# Fitting a nanobody to a hydrogenase subunit

An exposed strand edge, hydrophobic helices and acidic side chains lie close together on subunit D of the Methanosarcina energy-conserving hydrogenase (ferredoxin). A binder at this site has to cover the greasy surface without stranding the polar groups beside it. All structures and outcomes here were computed, and none was confirmed by experiment.

Target sequence: MLDNVIQNITEIKSSDELLKTVEGLKSDGYRYSTMICLKADEGHELIYIFEKDNKLKNLRYFVKPGEKPKSMSGIYLCALLIENEYQDLFGLTFEGLAIDYKGHLYLTPNSPKAPLA

Starting nanobody: DVQLVESGGGLVQPGGSLRLSCAASGRTSSISEMGWFRQAPGKEREFIGAIKVSNGGTYYAVSEKGRFTISRDNSKNTLYLQMNSLRPEDTAVYYCAALAVRDVGGYFAAREYWGQGTLVTVSS

Predicted structure:
């Protein structure tokens, strides 16, 4: 369904390929401001949307259950808020997220945790 | 779309305190998180901390060391940064950011918005 809406998708098969591709996009001057997440039957689909001069580059990466995709916040700092929110919404874990959660992440009582995991 | 306007920056002496504000307007109902970043002259932008709108939970970069406190007034859609024990190395342009998250036909789309920044100068 999502595949029928988003055109010009590049499929990414590993987190290392993701980071390499994203580094290339940053070097080529693309802006990153959007990540789409879809819960699938077995895991989650992530779609990273990059834009330059009205051109789009869309990367799709399928996250298997228990897999920890690598954070792109070291390349695009603006991904930090998005990735952290998707950790809370979907129970995803982004390795290398540009903050240390130990001792600095506070959740209020009764907060939902990973309601879409 | 969301517009963010920072205010409250200025000149302050070392050891002083300052409170920054960020007023959000426009399509604010989709905002799920707001946060503060800063950029010192000649350096890359860095994360300070953020607050989750749904539960008021906050989190901060490890380097922050507890001198800064983030809070939000939900009724005014305004984010605050309380800065205490300021040092010359805190001199930077401080930016407000907001994460908007929407449920679009069975999937979630997240987009980040930024303000223009407000200058904080800490010097004798």
């Amino acid at each position: 369904m999502l595949d029928n809406v988003i055109q010009n998708i590049t499929e990414i098969k590993s987190s290392d390929e993701l980071l390499k591709t994203v580094e290339g996009l940053k070097s080529d001057g693309y802006r990153y401001s959007t990540m789409i997440c879809l819960k699938a039957d077995e895991g989650h689909e992530l779609i990273y949307i990059f834009e330059k001069d009205n051109k789009l580059k869309n990367l799709r990466y399928f996250v298997k259950p228990g897999e920890k995709p690598k954070s792109m916040s070291g390349i695009y700092l603006c991904a930090l808020l998005i990735e952290n929110e998707y950790q809370d919404l979907f129970g995803l874990t982004f390795e290398g997220l540009a903050i240390d959660y130990k001792g600095h992440l506070y959740l209020t009582p009764n907060s939902p945790k990973a309601p879409l995991a | 779309d969301v517009q963010l306007v920072e205010s409250g920056g200025g000149l302050v002496q070392p050891g002083g305190s300052l409170r920054l504000s960020c007023a959000a307007s426009g399509r604010t109902s989709s905002i799920s998180e707001m946060g503060w970043f800063r950029q010192a002259p000649g350096k890359e932008r860095e994360f300070i901390g953020a607050i989750k709108v749904s539960n008021g939970g906050t989190y901060y970069a490890v380097s922050e060391k507890g001198r800064f406190t983030i809070s939000r007034d939900n009724s005014k859609n305004t984010l605050y940064l309380q800065m205490n024990s300021l040092r010359p190395e805190d001199t930077a342009v401080y930016y407000c950011a907001a994460l908007a998250v929407r449920d679009v036909g069975g999937y979630f789309a997240a987009r980040e918005y930024w303000g223009q920044g407000t200058l904080v100068t800490v010097s004798s």

Numbering is sequential along each chain, and residues belong to the binder unless marked as the target's. Initially, CDR3 paired with the strand edge, framework residues covered the helices, and Lys52 in CDR2 met the acids. Each step began from the working design, the best so far.

## CDR3 and its CDR2 flank

The N55S, G57E and F108H variant was predicted to gain affinity and became the working design. His108 kept phenylalanine's backbone hydrogen bonds to target Cys37 and Tyr86 and its packing on target Phe90, while adding target Leu116. Ser55 and Glu57 made no lasting contact. No single edit could be credited.

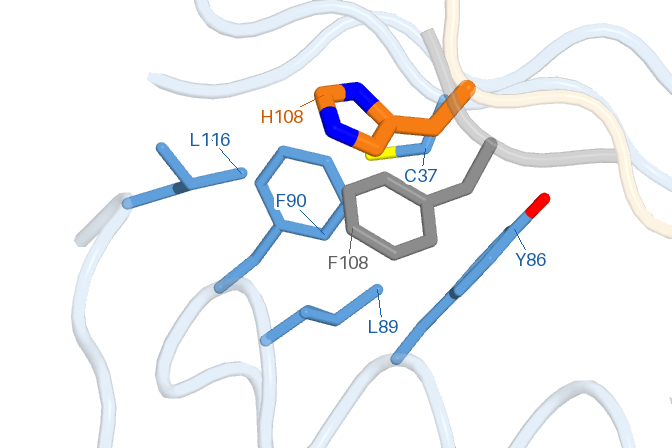
F108H near target Cys37, Tyr86, Phe90 and Leu116, with the old side chain gray, the new one orange and target residues blue. Dashes in these pictures mark polar contacts in a single prediction; the description keeps to bonds found in a majority of the models.

For L99F, V101P and A110P, the predicted consequence for binding was a large loss. Leu99 had rested against target Leu81, Ile82 and Glu85, and Val101 against target Tyr86, while the Ala110 backbone bonded to target Thr34 and Tyr86. The variant could not be placed reliably. Prolines, being rigid and lacking an amide hydrogen, may have disrupted the loop.

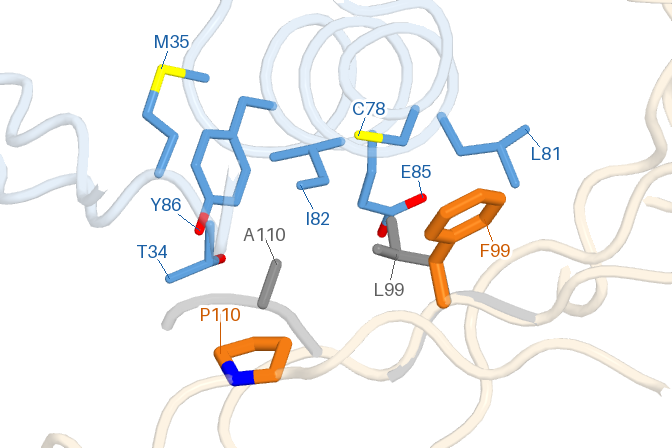
A110P and L99F laid onto the earlier pose, near target Met35, Ile82 and Tyr86.

Consider Y59W, G106A and E112R. Relative to the working design, predicted affinity was lowered. Trp59 reached target Leu81 and Leu107 but gave up tyrosine's hydrogen bond to target Asn84, and Arg112 lost glutamate's packing on target Ile82. Either loss could have mattered, whereas Ala106 stayed as peripheral as glycine.

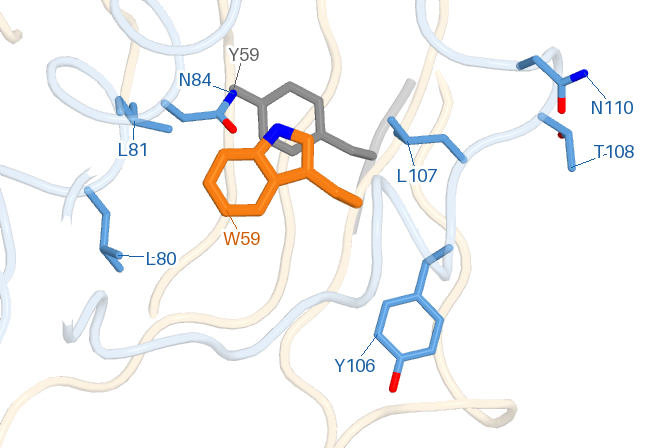
Y59W beside target Leu81, Asn84 and Leu107.

## The strand edge

The A109Y variant was predicted to lose much of its affinity. Alanine had only grazed target Met35, Ile36 and Tyr86, and with tyrosine no dependable binding arrangement emerged. The ring was plausibly too large for the space beside the strand.

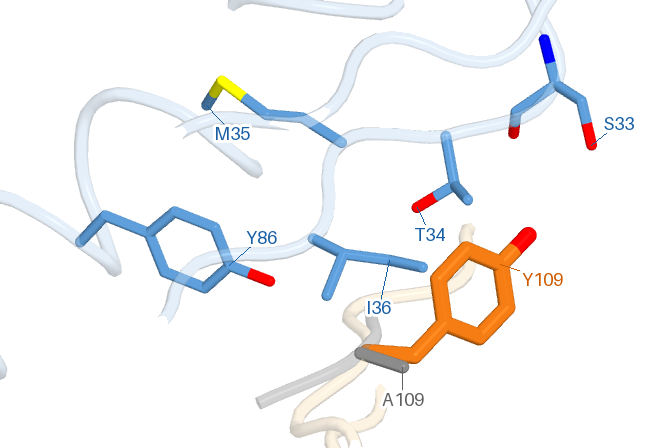
A109Y laid onto the earlier pose, near target Met35, Ile36 and Tyr86.

For A109I, the computed effect on complex formation was a large gain, and the edit was carried forward. Isoleucine packed against target Leu2 and Ile36, and neighboring Ala110 gained a backbone bond to target Met35, although Lys52 lost its salt bridge to target Glu85. A branched aliphatic side chain apparently filled a space that alanine left open and tyrosine could not fit.

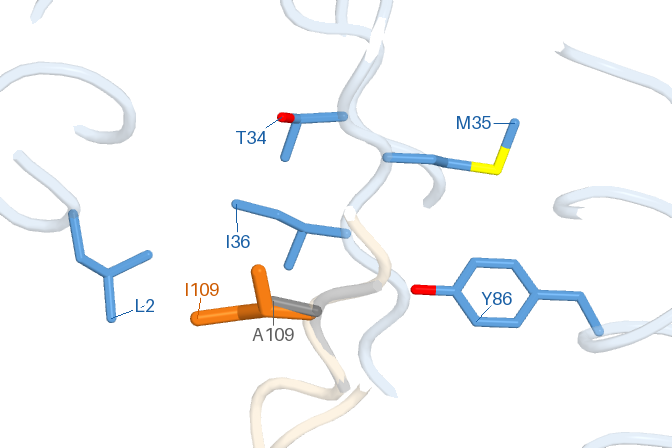
A109I beside target Leu2, Met35 and Ile36.

## Around the acidic patch and helices

Consider E57D, V101L and R111L. Modelled affinity fell below that of the working design. Asp57 reached target Asn110, Leu101 kept valine's contact with target Glu85, and Leu111 lost arginine's light touch on the strand. Backbone bonds to target Met35 and Ser33 disappeared, suggesting poorer strand pairing.

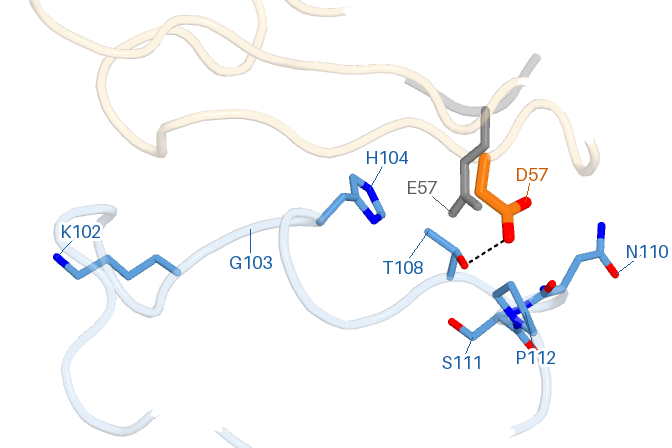
E57D near target Lys102 and Asn110.

The Y59Q, V101L and Y107R variant suffered a large predicted loss of affinity. Gln59 preserved the hydrogen bond to target Asn84, and Leu101 still met target Glu85. Arg107 kept target Ile36 and Leu38 but lost tyrosine's contacts with target Leu2 and Ile6. A charge may have suited that hydrophobic patch poorly, though this edit was not isolated.

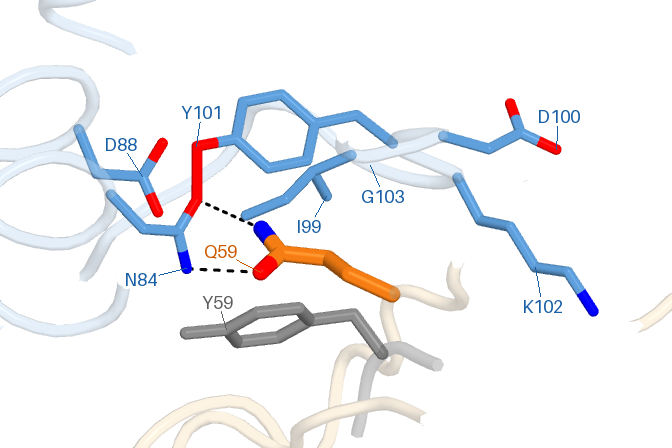
Y59Q beside target Asn84, Ile99 and Tyr101.

K52R, T58E and H108Y together made no clear difference to predicted binding and were not kept. Arg52 formed salt bridges with target Glu85 and Asp88, where lysine had reached only the latter. Glu58 stayed off the target, and Tyr108 reproduced histidine's contacts.

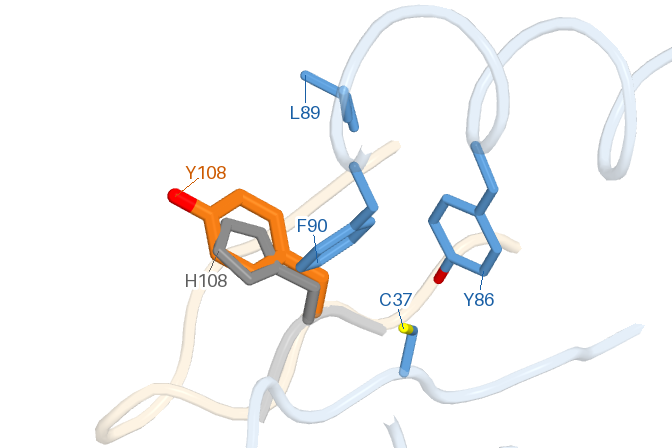
H108Y beside target Cys37, Tyr86 and Phe90.

Consider A97L, G106E and R111L. Predicted affinity was lowered sharply. Glu106 settled against target Leu38, which glycine had only brushed, while Leu97 and Leu111 made marginal contact. The binder shifted and lost backbone bonds to target Met35 and Ser33, a plausible cost despite a new one to target His104.

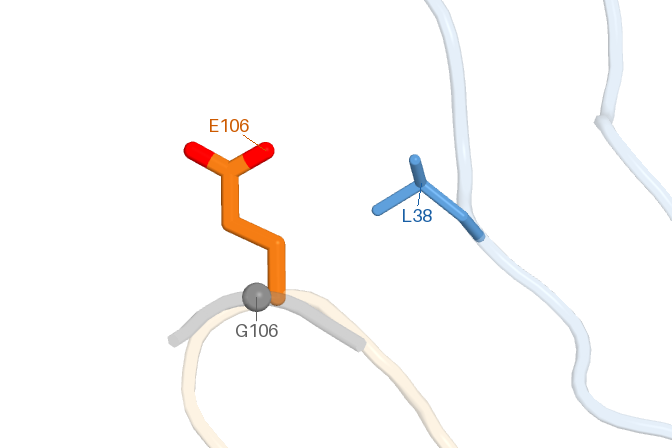
G106E beside target Leu38.

The Y59Q, A110W and E112N variant was predicted to bind far more weakly. Trp110 touched much more than alanine had, including target Ile82, Leu89 and Phe90, but the binder moved. Asn112 lost glutamate's packing on target Cys78 and Leu81, and Gln59 lacked the hydrogen bond to target Asn84. Bulk at one position may have displaced contacts elsewhere.

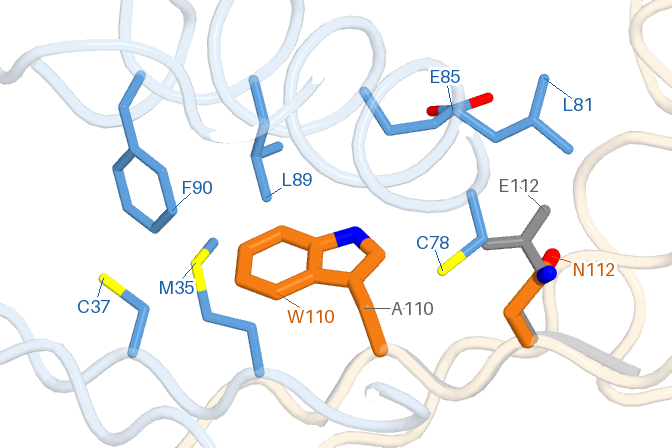
A110W and E112N near target Met35, Cys78, Leu81 and Phe90.

For K52Y, T58S and L99Q, the modelled consequence for binding was a large loss. Tyr52 replaced the salt bridge to target Asp88 with hydrogen bonds to target Asn84 and Asp88, and Ser58 hardly engaged. Gln99 hydrogen-bonded to target Ile82 and Glu85, where leucine had simply packed. Those bonds may not have repaid the cost of taking an amide out of water.

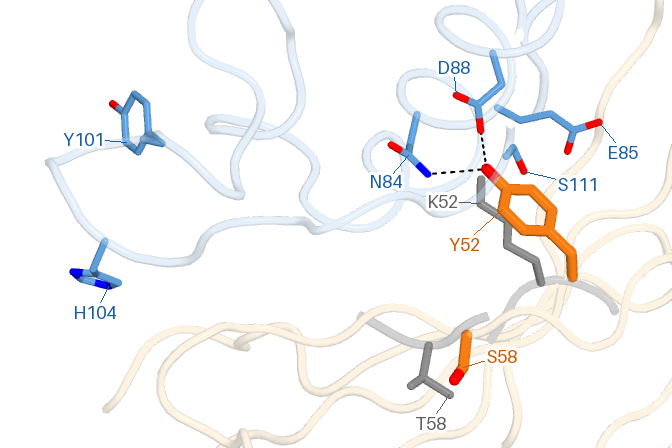
K52Y and T58S near target Asn84, Glu85 and Asp88.

Consider S32A, E33T and E112V. Predicted affinity was raised, and this became the working design. Ala32 gave up a hydrogen bond to target Glu85, while Thr33 removed a negative charge beside that same acid. Val112 kept the backbone bond to target Ser33 and extended its packing from target Cys78 and Leu81 to Ile82. Less repulsion and better hydrophobic fit were both plausible causes, but the edits came together and the binder also shifted.

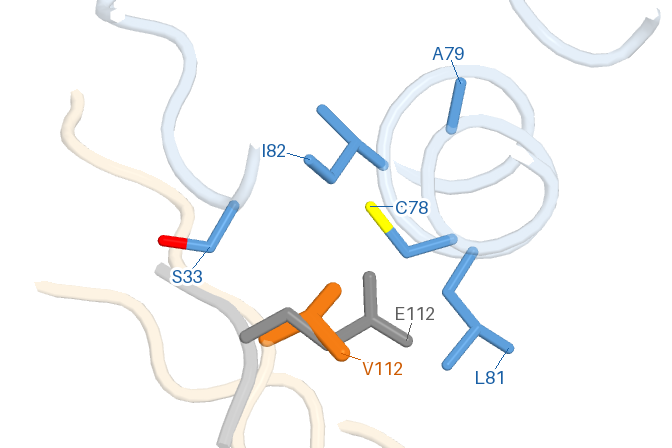
E112V among target Ser33, Cys78, Leu81 and Ile82.

## Side chains across the three loops

The S30D, V104L and H108Y variant roughly kept its predicted affinity and was not adopted. Asp30, like serine, stayed clear of the target, and Leu104 lost a faint contact with target Leu2. Tyr108 matched histidine against target Tyr86, Leu89 and Phe90, again suggesting that either ring served.

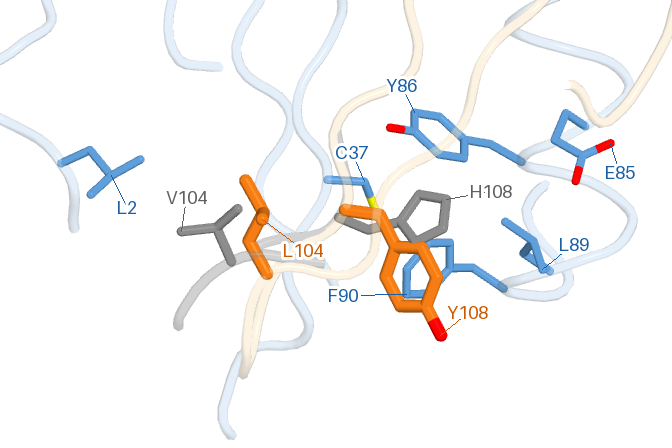
H108Y and V104L near target Leu2, Tyr86, Leu89 and Phe90.

For Y59K, G106D and R111M, computed binding showed little difference, so the working design stood. Lys59 lay against target Tyr101, Leu105 and Leu107 as tyrosine had, presumably using its hydrocarbon stem. Asp106 gained packing on target Leu38, while Met111 kept target Thr34 but let go of target Ser33.

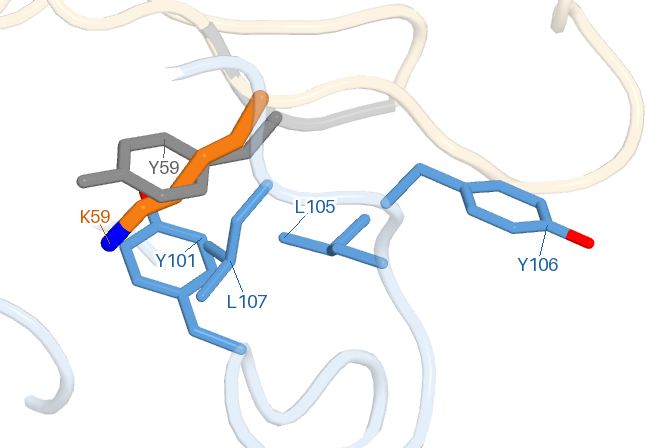
Y59K beside target Tyr101, Leu105 and Leu107.

Consider E57G, T58A and R102Y. Predicted affinity was neither clearly raised nor lowered, and the edits were dropped. Before and after, these positions at most skimmed target Thr108, Leu107 and Met1, respectively, so there was probably little at stake.

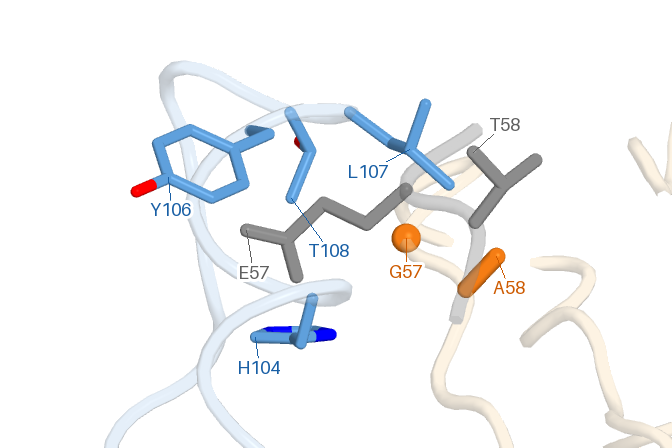
T58A and E57G near target Leu107 and Thr108.

The T33K variant held about the same predicted affinity and was not retained. Where threonine had hardly reached the target, lysine formed salt bridges with target Glu85 and Asp88. The cost of stripping water from the charges, or Val112's lost contact with target Leu81, may have offset them.

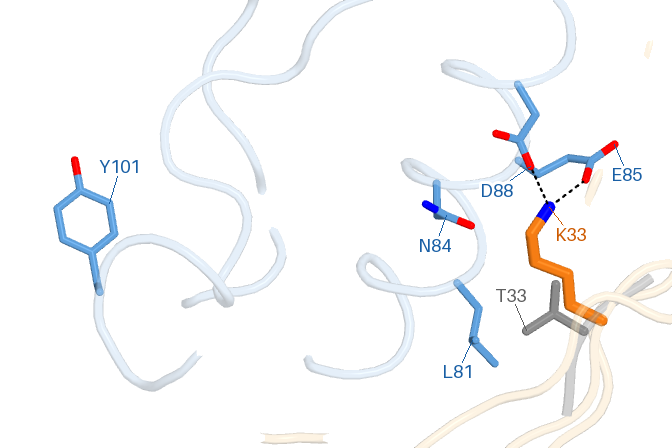
T33K beside target Asn84, Glu85 and Asp88.

K52Y alone had no clear consequence for modelled binding and was set aside. Tyrosine exchanged the salt bridge to target Asp88 for a hydrogen bond and leaned on target Tyr101. This made L99Q the likelier cause of the earlier loss involving K52Y, although the working design had since changed.

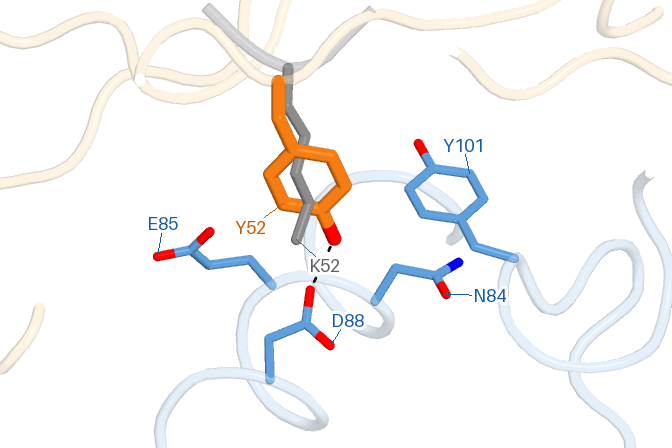
K52Y beside target Asp88 and Tyr101.

Consider Y107F. Predicted affinity stayed level with the working design, which kept its tyrosine. Phenylalanine lost target Leu2 but still covered target Ile36 and Leu38, suggesting that the hydroxyl contributed little.

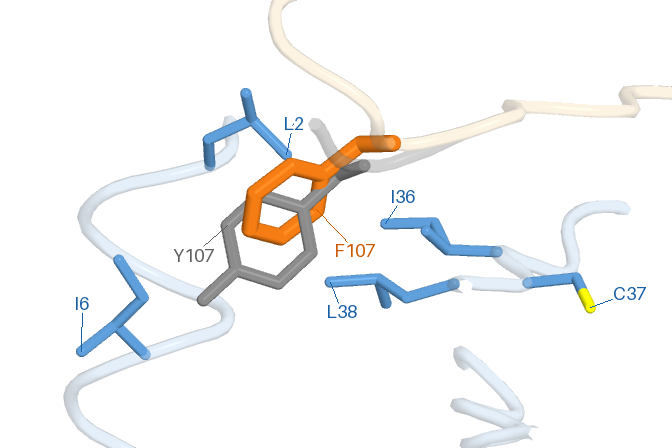
Y107F near target Leu2, Ile36 and Leu38.

## The whole interface

The best design carried S32A, E33T, N55S, G57E, F108H, A109I and E112V, and was predicted to bind far better than the starting nanobody.

Final sequence: DVQLVESGGGLVQPGGSLRLSCAASGRTSSIATMGWFRQAPGKEREFIGAIKVSSGETYYAVSEKGRFTISRDNSKNTLYLQMNSLRPEDTAVYYCAALAVRDVGGYHIARVYWGQGTLVTVSS

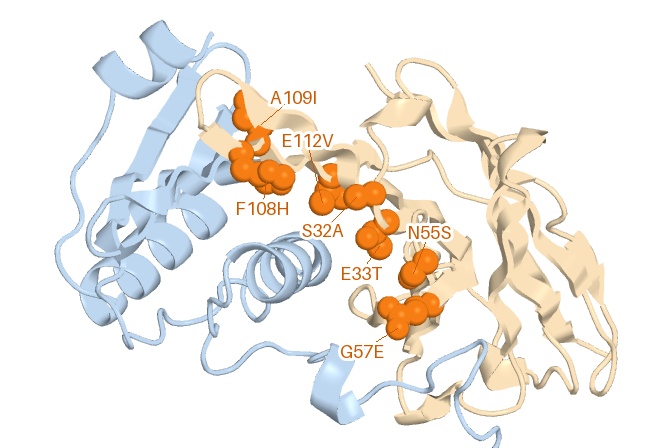
The final complex, with the target pale blue, the binder pale orange and side chains that differ from the start as orange spheres.

The predictions favored a CDR3 whose backbone at positions 108, 110 and 112 paired with target Cys37, Met35 and Ser33. The clearest side-chain preference was isoleucine at 109, against target Ile36. Around it, the favored design had aromatic rings at 107 and 108, a small residue at 110 and aliphatic residues at 99, 101 and 112, though most of that evidence came from combined edits. Framework Phe37, Arg45, Phe47 and Trp114 covered the helical surface and were never varied.

Near target Glu85 and Asp88, the predictions favored designs without an acid at 33 and accepted lysine, arginine or tyrosine at 52, but extra salt bridges brought no clear gain. They disfavored tyrosine at 109 and combinations containing proline or tryptophan at 110, glutamine at 99 or arginine at 107. Variants that gave up backbone bonds to the strand were expected to bind more weakly, even when they gained contacts elsewhere.